The target is a glycine N-acyltransferase-like protein from the abalone Haliotis, possibly a single domain of it. Its site combines helical surface with neighbouring loops and strands, and the binder is a nanobody. All structures and binding effects here are computed, not measured.

Target sequence: MFLIPLRPIPEGFKMTGLKPEQAAVVNSLWKYNDDKHSEIYIQDIIGKLPSCCLYDADGAMVGFALNYHYGAVGMLHVLAEHRGKGYAKVIMSHLASLCLQQCDEVFVLPDEENVASIKLHEDIGFKQVPDSKRVALVVE

Starting nanobody: EVQLVESGGGLVQTGDSLRLSCAASGSTLGNYLVAWFRQAPGKQRELVARVEGEDSRGYADFAKVRFTISRDTAKQTVYLQMSSLRPEDTAVYYCAVVTSPGAYWGQGTQVTVSS

Folding the sequences together gives this model.
């Protein structure tokens, strides 16, 4: 069994699942929200599927990611003042590890032009799927 | 427990300005993410604006030009300055704060813009 190398949670920070009352804010930060149904969808998947939300020592949100109903992880978001500090890798490595406790594989579907996201996921152990019509990365 | 109190709503005319306020009862807002949402009758709740940390701000497209969110650290209050109000801005406006236990929402303040 291969385990994703977890990136350590910074001293004083905390990682928990998202809570349903956070769904409206999560939805507002999602690039592809449609406002009619996406908040309800997000609330539902928060209640049923793994998610990770990182908080700083004062309890302020740093960033989050969640699991879609079709098995991909995504909606990875780091709040603007926290970017560039490696927190996306902390969040995603922990979410992927949590998902692998319940599934044989975990995948992401980043936009192909998003080189930073592709590189980030490769750095924590995801591998690109060869010969796919769209960019997909998988970890087992 | 954090209780949020919105204020500043009311009945105004097209073209008027209003400033909404959001403050926490029995606590501070710190540098938490604070957001204004609105909900018009028969519509789903939508983001208006948010402030993150000390100075990072985000706006819905309809709000980018006409509305400004700000945080007053001394008063521990978040404001939504609304200018050039239109009838379609009529809604209940809610503030929310996001912390590690979850999110806290106010009861809302009504804004009504007449033609």
């Amino acid at each position: 069994m291969f385990l994703i190398p977890l990136r350590p949670i910074p001293e004083g920070f905390k990682m928990t699942g998202l809570k349903p009352e956070q769904a409206a804010v999560v939805n507002s930060l999602w690039k592809y929200n449609d406002d009619k149904h996406s908040e309800i969808y997000i609330q539902d998947i928060i209640g049923k599927l793994p998610s990770c939300c990182l908080y700083d020592a004062d309890g302020a949100m740093v960033g989050f990611a969640l699991n879609y109903h079709y098995g991909a992880v995504g909606m990875l978001h780091v709040l603007a003042e926290h970017r560039g500090k490696g927190y996306a890798k902390v969040i995603m490595s922990h979410l992927a590890s949590l998902c692998l406790q319940q599934c044989d594989e975990v995948f992401v579907l980043p936009d192909e032009e998003n080189v930073a996201s592709i590189k980030l996921h490769e750095d924590i152990g995801f591998k690109q799927v060869p010969d796919s019509k769209r960019v997909a990365l998988v970890v087992e | 427990e954090v209780q949020l109190v919105e204020s500043g709503g009311g009945l105004v005319q097209t073209g008027d300005s209003l400033r909404l306020s959001c403050a926490a009862s029995g606590s501070t807002l710190g540098n938490y993410l604070v957001a204004w949402f609105r909900q018009a009758p028969g519509k789903q709740r939508e983001l208006v604006a948010r402030v993150e940390g000390e100075d990072s701000r985000g706006y819905a497209d309809f709000a980018k030009v006409r509305f400004t969110i700000s945080r007053d650290t001394a008063k521990q209050t978040v404001y939504l300055q609304m200018s050039s109000l239109r009838p379609e801005d009529t809604a209940v406006y809610y503030c929310a704060v996001v912390t590690s236990p979850g999110a806290y929402w106010g009861q809302g303040t009504q804004v009504t813009v007449s033609s």

Residues are numbered sequentially along each chain, not by an antibody scheme. Mutations are always in the nanobody, and each round is compared with the working design, the best so far.

## Round 1

Q: What does A103N do in CDR3?

A: Predicted affinity falls. The alanine rests against target E21 and Q22, where a larger, polar asparagine may fit poorly. The mutant cannot be placed reliably on the target, so its contacts are unknown.

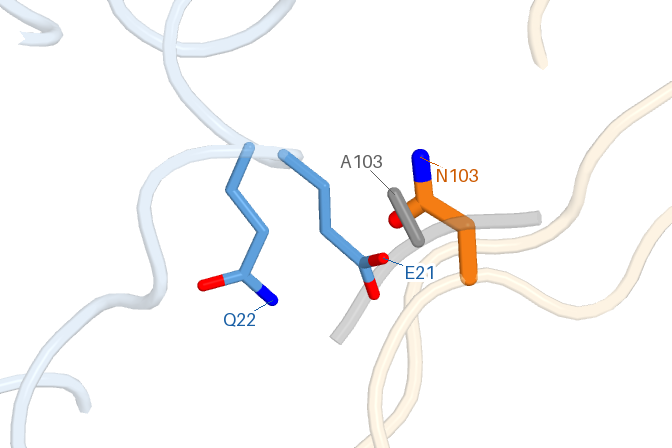
A103N beside target E21 and Q22, with the old side chain gray, the new one orange and target residues blue. These views use one predicted model apiece and draw its polar contacts as dashes; some don't hold up in repeat predictions, and the text doesn't count them.

## Round 2

Q: How does E52D+V98A, in CDR2 and CDR3, fare?

A: It lowers predicted affinity. Binder E52 lies against target L79, and binder V98 against target Q22, V25 and M61. Shortening either could cost contact, but no dependable binding arrangement emerges to check this.

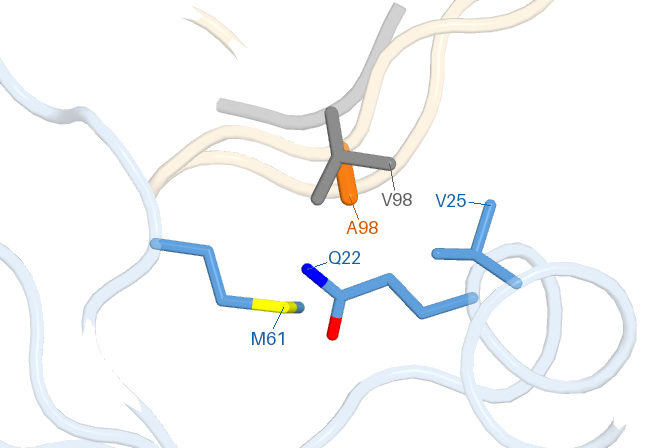
V98A with target Q22, V25 and M61.

## Round 3

Q: What follows from Y32H in CDR1?

A: Predicted affinity rises sharply, and this becomes the working design. Like tyrosine, histidine touches target G59 and A60 and hydrogen-bonds to the backbone of target D58. It adds a bond to the A60 backbone, perhaps because its compact ring has two nitrogens to offer.

CDR3 adjusts too. Binder T99 trades its bond to target Q22 for one to the target's G59 backbone, and the backbone of binder P101 gains a bond to target Y55.

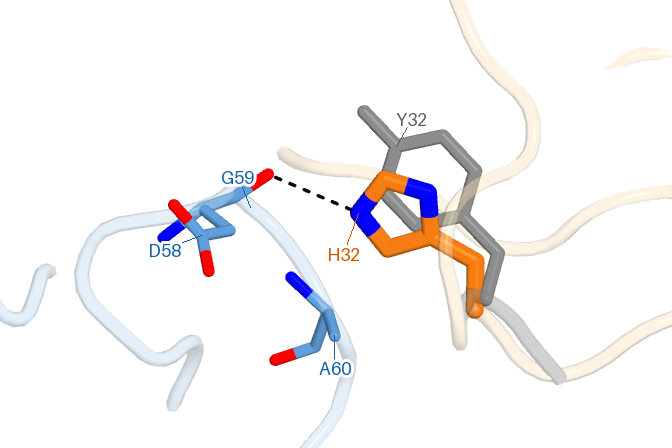
Y32H with target D58, G59 and A60.

## Round 4

Q: What does S100A change in CDR3?

A: Predicted affinity holds steady, so serine stays. Both residues touch target Y55 and G59 and form a backbone-to-backbone hydrogen bond with G59, suggesting that the hydroxyl is dispensable.

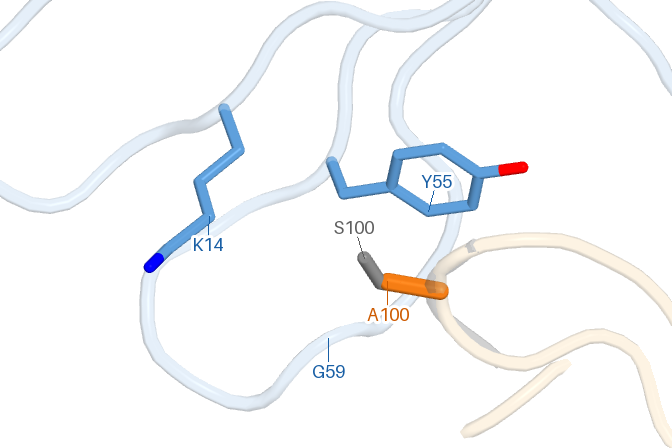
S100A with target K14, Y55 and G59.

## Round 5

Q: What is the effect of E52W+G53H in CDR2?

A: Predicted affinity falls steeply. Binder E52 contacts target L79, while binder G53 only grazes target E81. Two new rings may crowd this loop, though the modelled complex is too uncertain to show it.

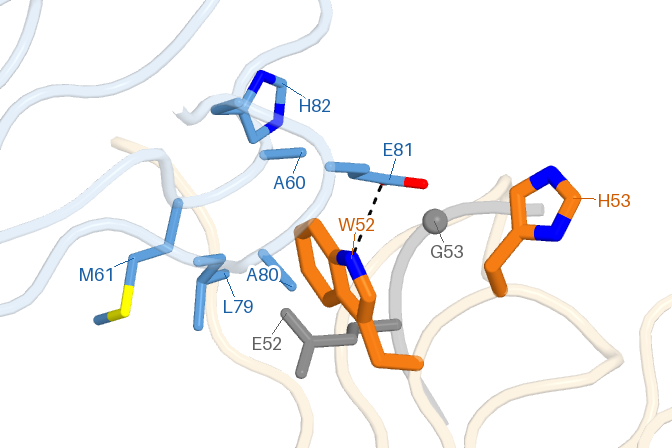
E52W+G53H with target residues including L79, A80 and E81.

## Round 6

Q: How does CDR3 respond to V98W+S100M?

A: With a large fall in predicted affinity and no trustworthy placement. The valine sits against target V25 and M61, and the serine against target Y55 and G59. Tryptophan may be too bulky for its spot, but methionine's share cannot be separated.

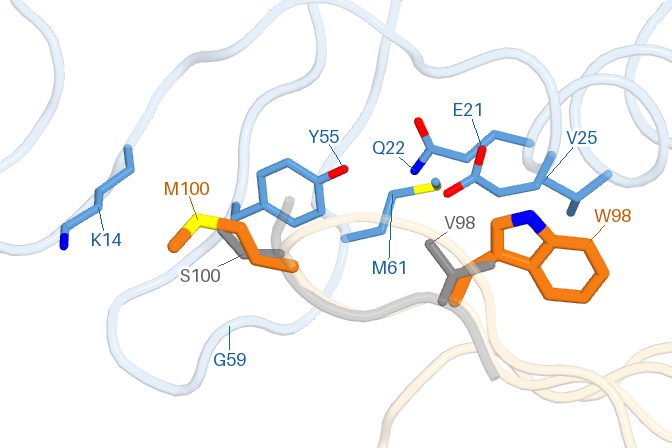
V98W+S100M with target residues including V25, Y55, G59 and M61.

## Round 7

Q: What happens with H32R+S100N, in CDR1 and CDR3?

A: Predicted affinity falls. Asparagine keeps the serine's contacts. Arginine still bonds to the target's D58 backbone and touches A60, but loses the A60 hydrogen bond and the G59 contact. Binder P101 also loses its bond to target Y55. A long, flexible side chain may suit the target loop less well than a ring.

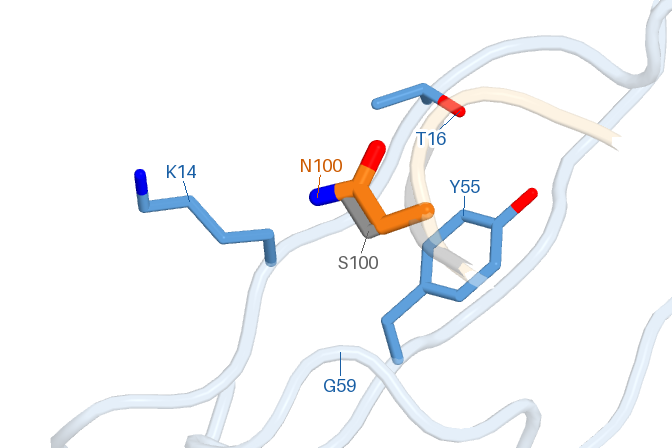
S100N with target K14, T16, Y55 and G59.

## Round 8

Q: What does T99K+S100A do in CDR3?

A: Predicted affinity rises, and both mutations join the working design. Alanine preserves the serine's contacts. Lysine gives up threonine's bond to the target's G59 backbone and merely brushes target Y55, D58 and G59.

Since S100A alone is neutral, the gain probably involves lysine. Attraction to the acidic target D58 is conceivable, but the contacts do not explain the result.

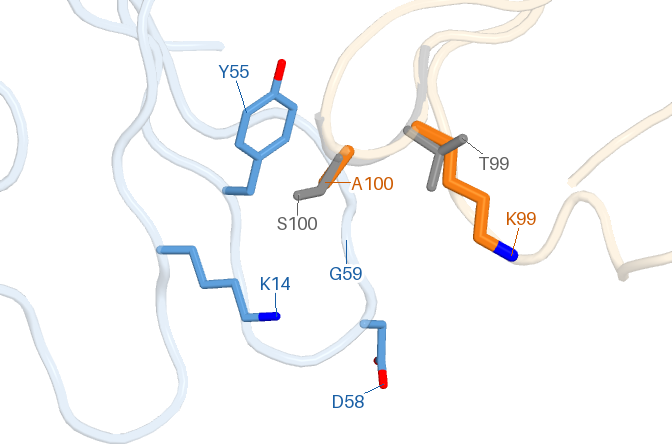
T99K+S100A with target K14, Y55, D58 and G59.

## Round 9

Q: How does L29I+S56T, in CDR1 and CDR2, compare?

A: It raises predicted affinity, and both mutations are carried forward. Neither residue at binder position 29 makes lasting target contact. Binder S56 only skims target A80, whereas threonine hydrogen-bonds to target E81, perhaps because branching steadies its hydroxyl.

That bond is a plausible source of the gain, though neither mutation is tested alone. Meanwhile, binder H32 loses contact with target G59, and binder Q44 loses a bond to the target's K36 backbone.

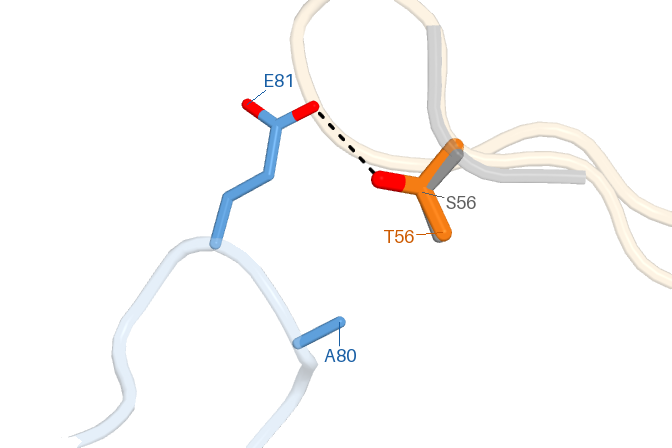
S56T with target A80 and E81.

## Round 10

Q: What comes of P101S in CDR3?

A: Predicted affinity falls sharply. The proline's backbone bonds to target Y55, while serine loses that bond and hardly reaches target K19 and E21. Despite some new contacts elsewhere, bonds from binder R50 to target S28 and binder D55 to target E81 also disappear. Proline's rigidity probably holds CDR3 in a useful shape.

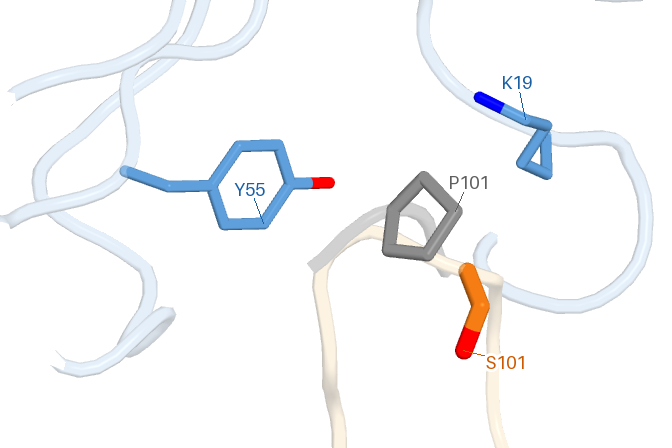
P101S with target K19 and Y55.

## Round 11

Q: What does H32Y+E54R do across CDR1 and CDR2?

A: Predicted affinity is about the same, so neither is kept. Tyrosine retains the bond to the target's D58 backbone and lies against G59 and A60 rather than D58 and A60. Arginine loses the backbone bond that binder E54 makes to target E81, and binder F37 gains contact with target S28. Histidine's earlier advantage may depend on context, or be offset here by arginine.

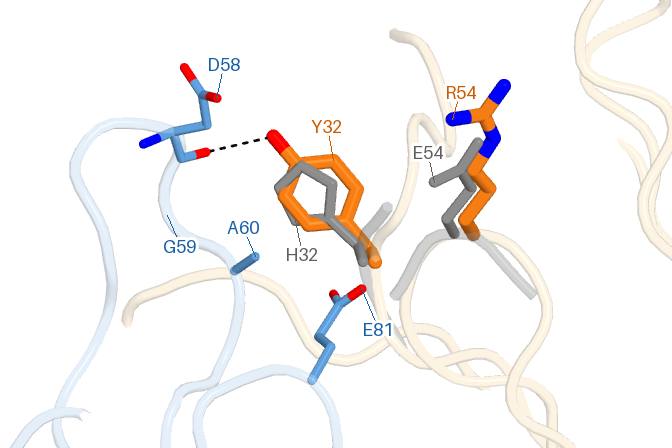
H32Y+E54R with target D58, G59, A60 and E81.

## Round 12

Q: What about E54Y in CDR2?

A: It leaves predicted affinity essentially unchanged and is not adopted. Both residues bond to target E81 through their own backbone, which may explain why such different side chains serve equally.

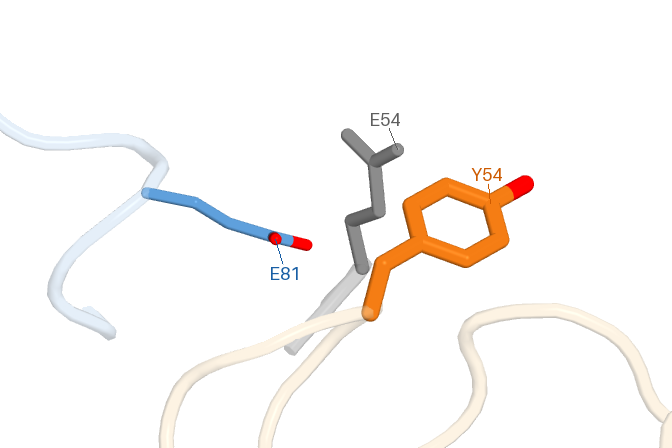
E54Y with target E81.

## Round 13

Q: How does H32R+E54P, in CDR1 and CDR2, turn out?

A: Predicted affinity falls a long way. Arginine keeps the bond to the target's D58 backbone but otherwise loses contact with that residue. Proline has no backbone NH to donate, and binder positions 54, 55 and 56 all lose their bonds to target E81. New bonds to the target's K36 and A80 backbones apparently do not compensate. Proline may distort CDR2, although arginine could share the blame.

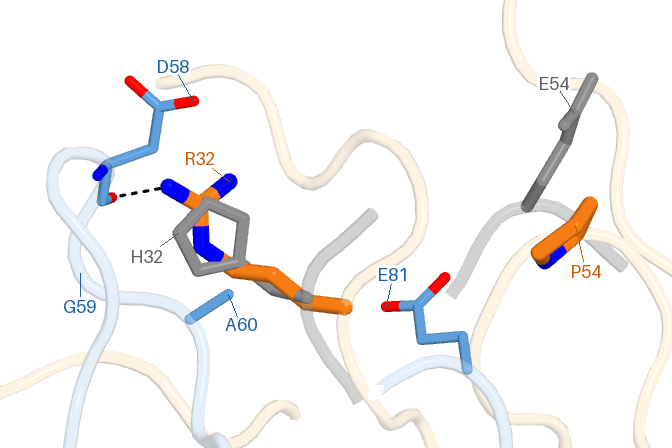
H32R+E54P with target D58, G59, A60 and E81.

## Round 14

Q: What results from R50L+G102Y, in CDR2 and CDR3?

A: A steep fall in predicted affinity, with no reliable binding geometry. Binder R50 bonds to the target's S28 backbone and touches target L29, and leucine's side chain cannot make that bond. Binder G102 bonds through its backbone to target Q22, where tyrosine may lack room.

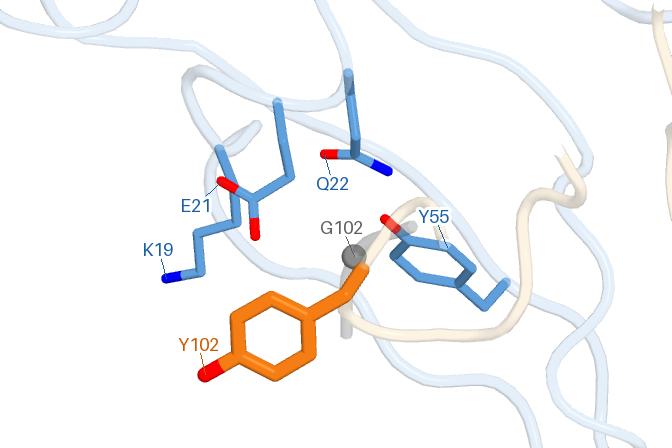
G102Y with target K19, E21, Q22 and Y55.

## Round 15

Q: What does V98D+A100L do in CDR3?

A: Predicted affinity stays level, and the working design stands. Aspartate loses target V25, keeps M61 and hydrogen-bonds to Q22. Leucine retains alanine's contacts and also reaches target K14. Binder P101 and G102 lose their backbone bonds, while binder Q44 gains a bond to the target's H37 backbone. Gains and losses may cancel.

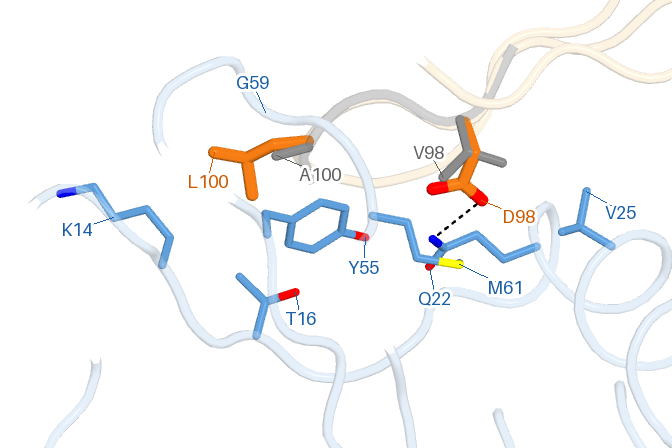
V98D+A100L with target residues including K14, Q22, V25, Y55 and M61.

## Round 16

Q: What is the effect of G102A in CDR3?

A: Predicted affinity falls sharply. Alanine touches target E21 but loses glycine's backbone bond to target Q22. The loop probably needs glycine's small size or its freedom to adopt unusual backbone angles.

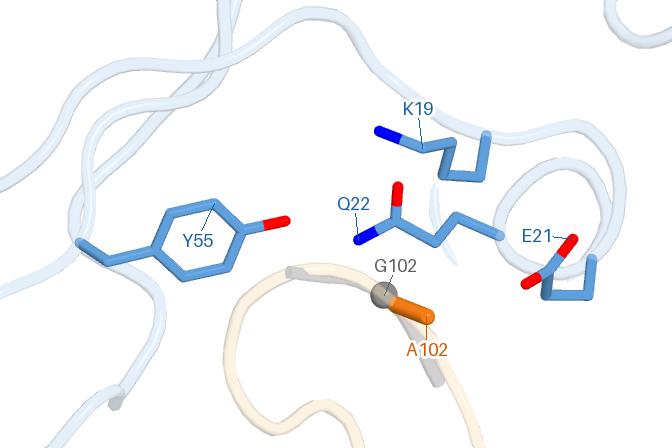
G102A with target K19, E21, Q22 and Y55.

## The final design

The best design comes from round 9 and carries L29I+Y32H+S56T+T99K+S100A. Its predicted affinity is far above the start's, and its interface is modelled with confidence.

Final nanobody: EVQLVESGGGLVQTGDSLRLSCAASGSTIGNHLVAWFRQAPGKQRELVARVEGEDTRGYADFAKVRFTISRDTAKQTVYLQMSSLRPEDTAVYYCAVVKAPGAYWGQGTQVTVSS

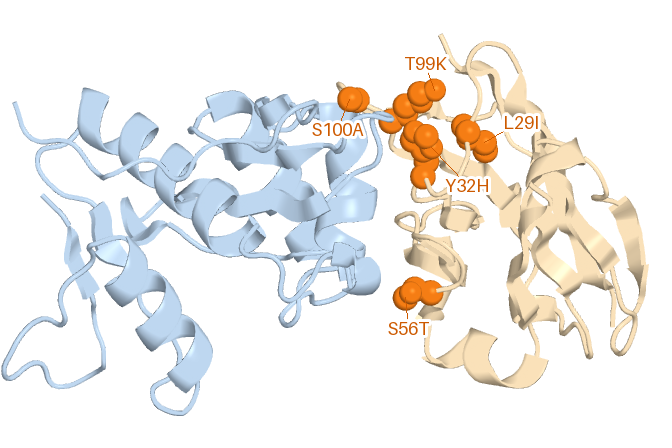
The final complex, with the target pale blue, the binder pale orange and side chains that differ from the start as orange spheres.

## What this target wants

In CDR3, the predictions favor proline at 101 and glycine at 102, whose backbones bond to target Y55 and Q22, followed by a small alanine at 103. Lysine at 99 appears helpful for unclear reasons. Position 100 binds target G59 through its backbone and accepts serine or alanine. Valine at 98 suits target V25 and M61, though aspartate is tolerated alongside leucine at 100.

In CDR1, they favor a ring at 32 against the target's D58–A60 loop, with histidine the best supported. In CDR2, they favor threonine at 56 and backbone bonds from 54 and 55, all directed at target E81. The best model also retains binder R50 at target S28, binder L33, F37 and W105 on the patch around target A24 and V25, and a salt bridge from binder R45 to target E39.

The predictions argue most directly against P101S, G102A and A103N. On evidence from paired mutations only, they also disfavor arginine at 32, proline at 54, and bulky rings at 52, 53 and 98.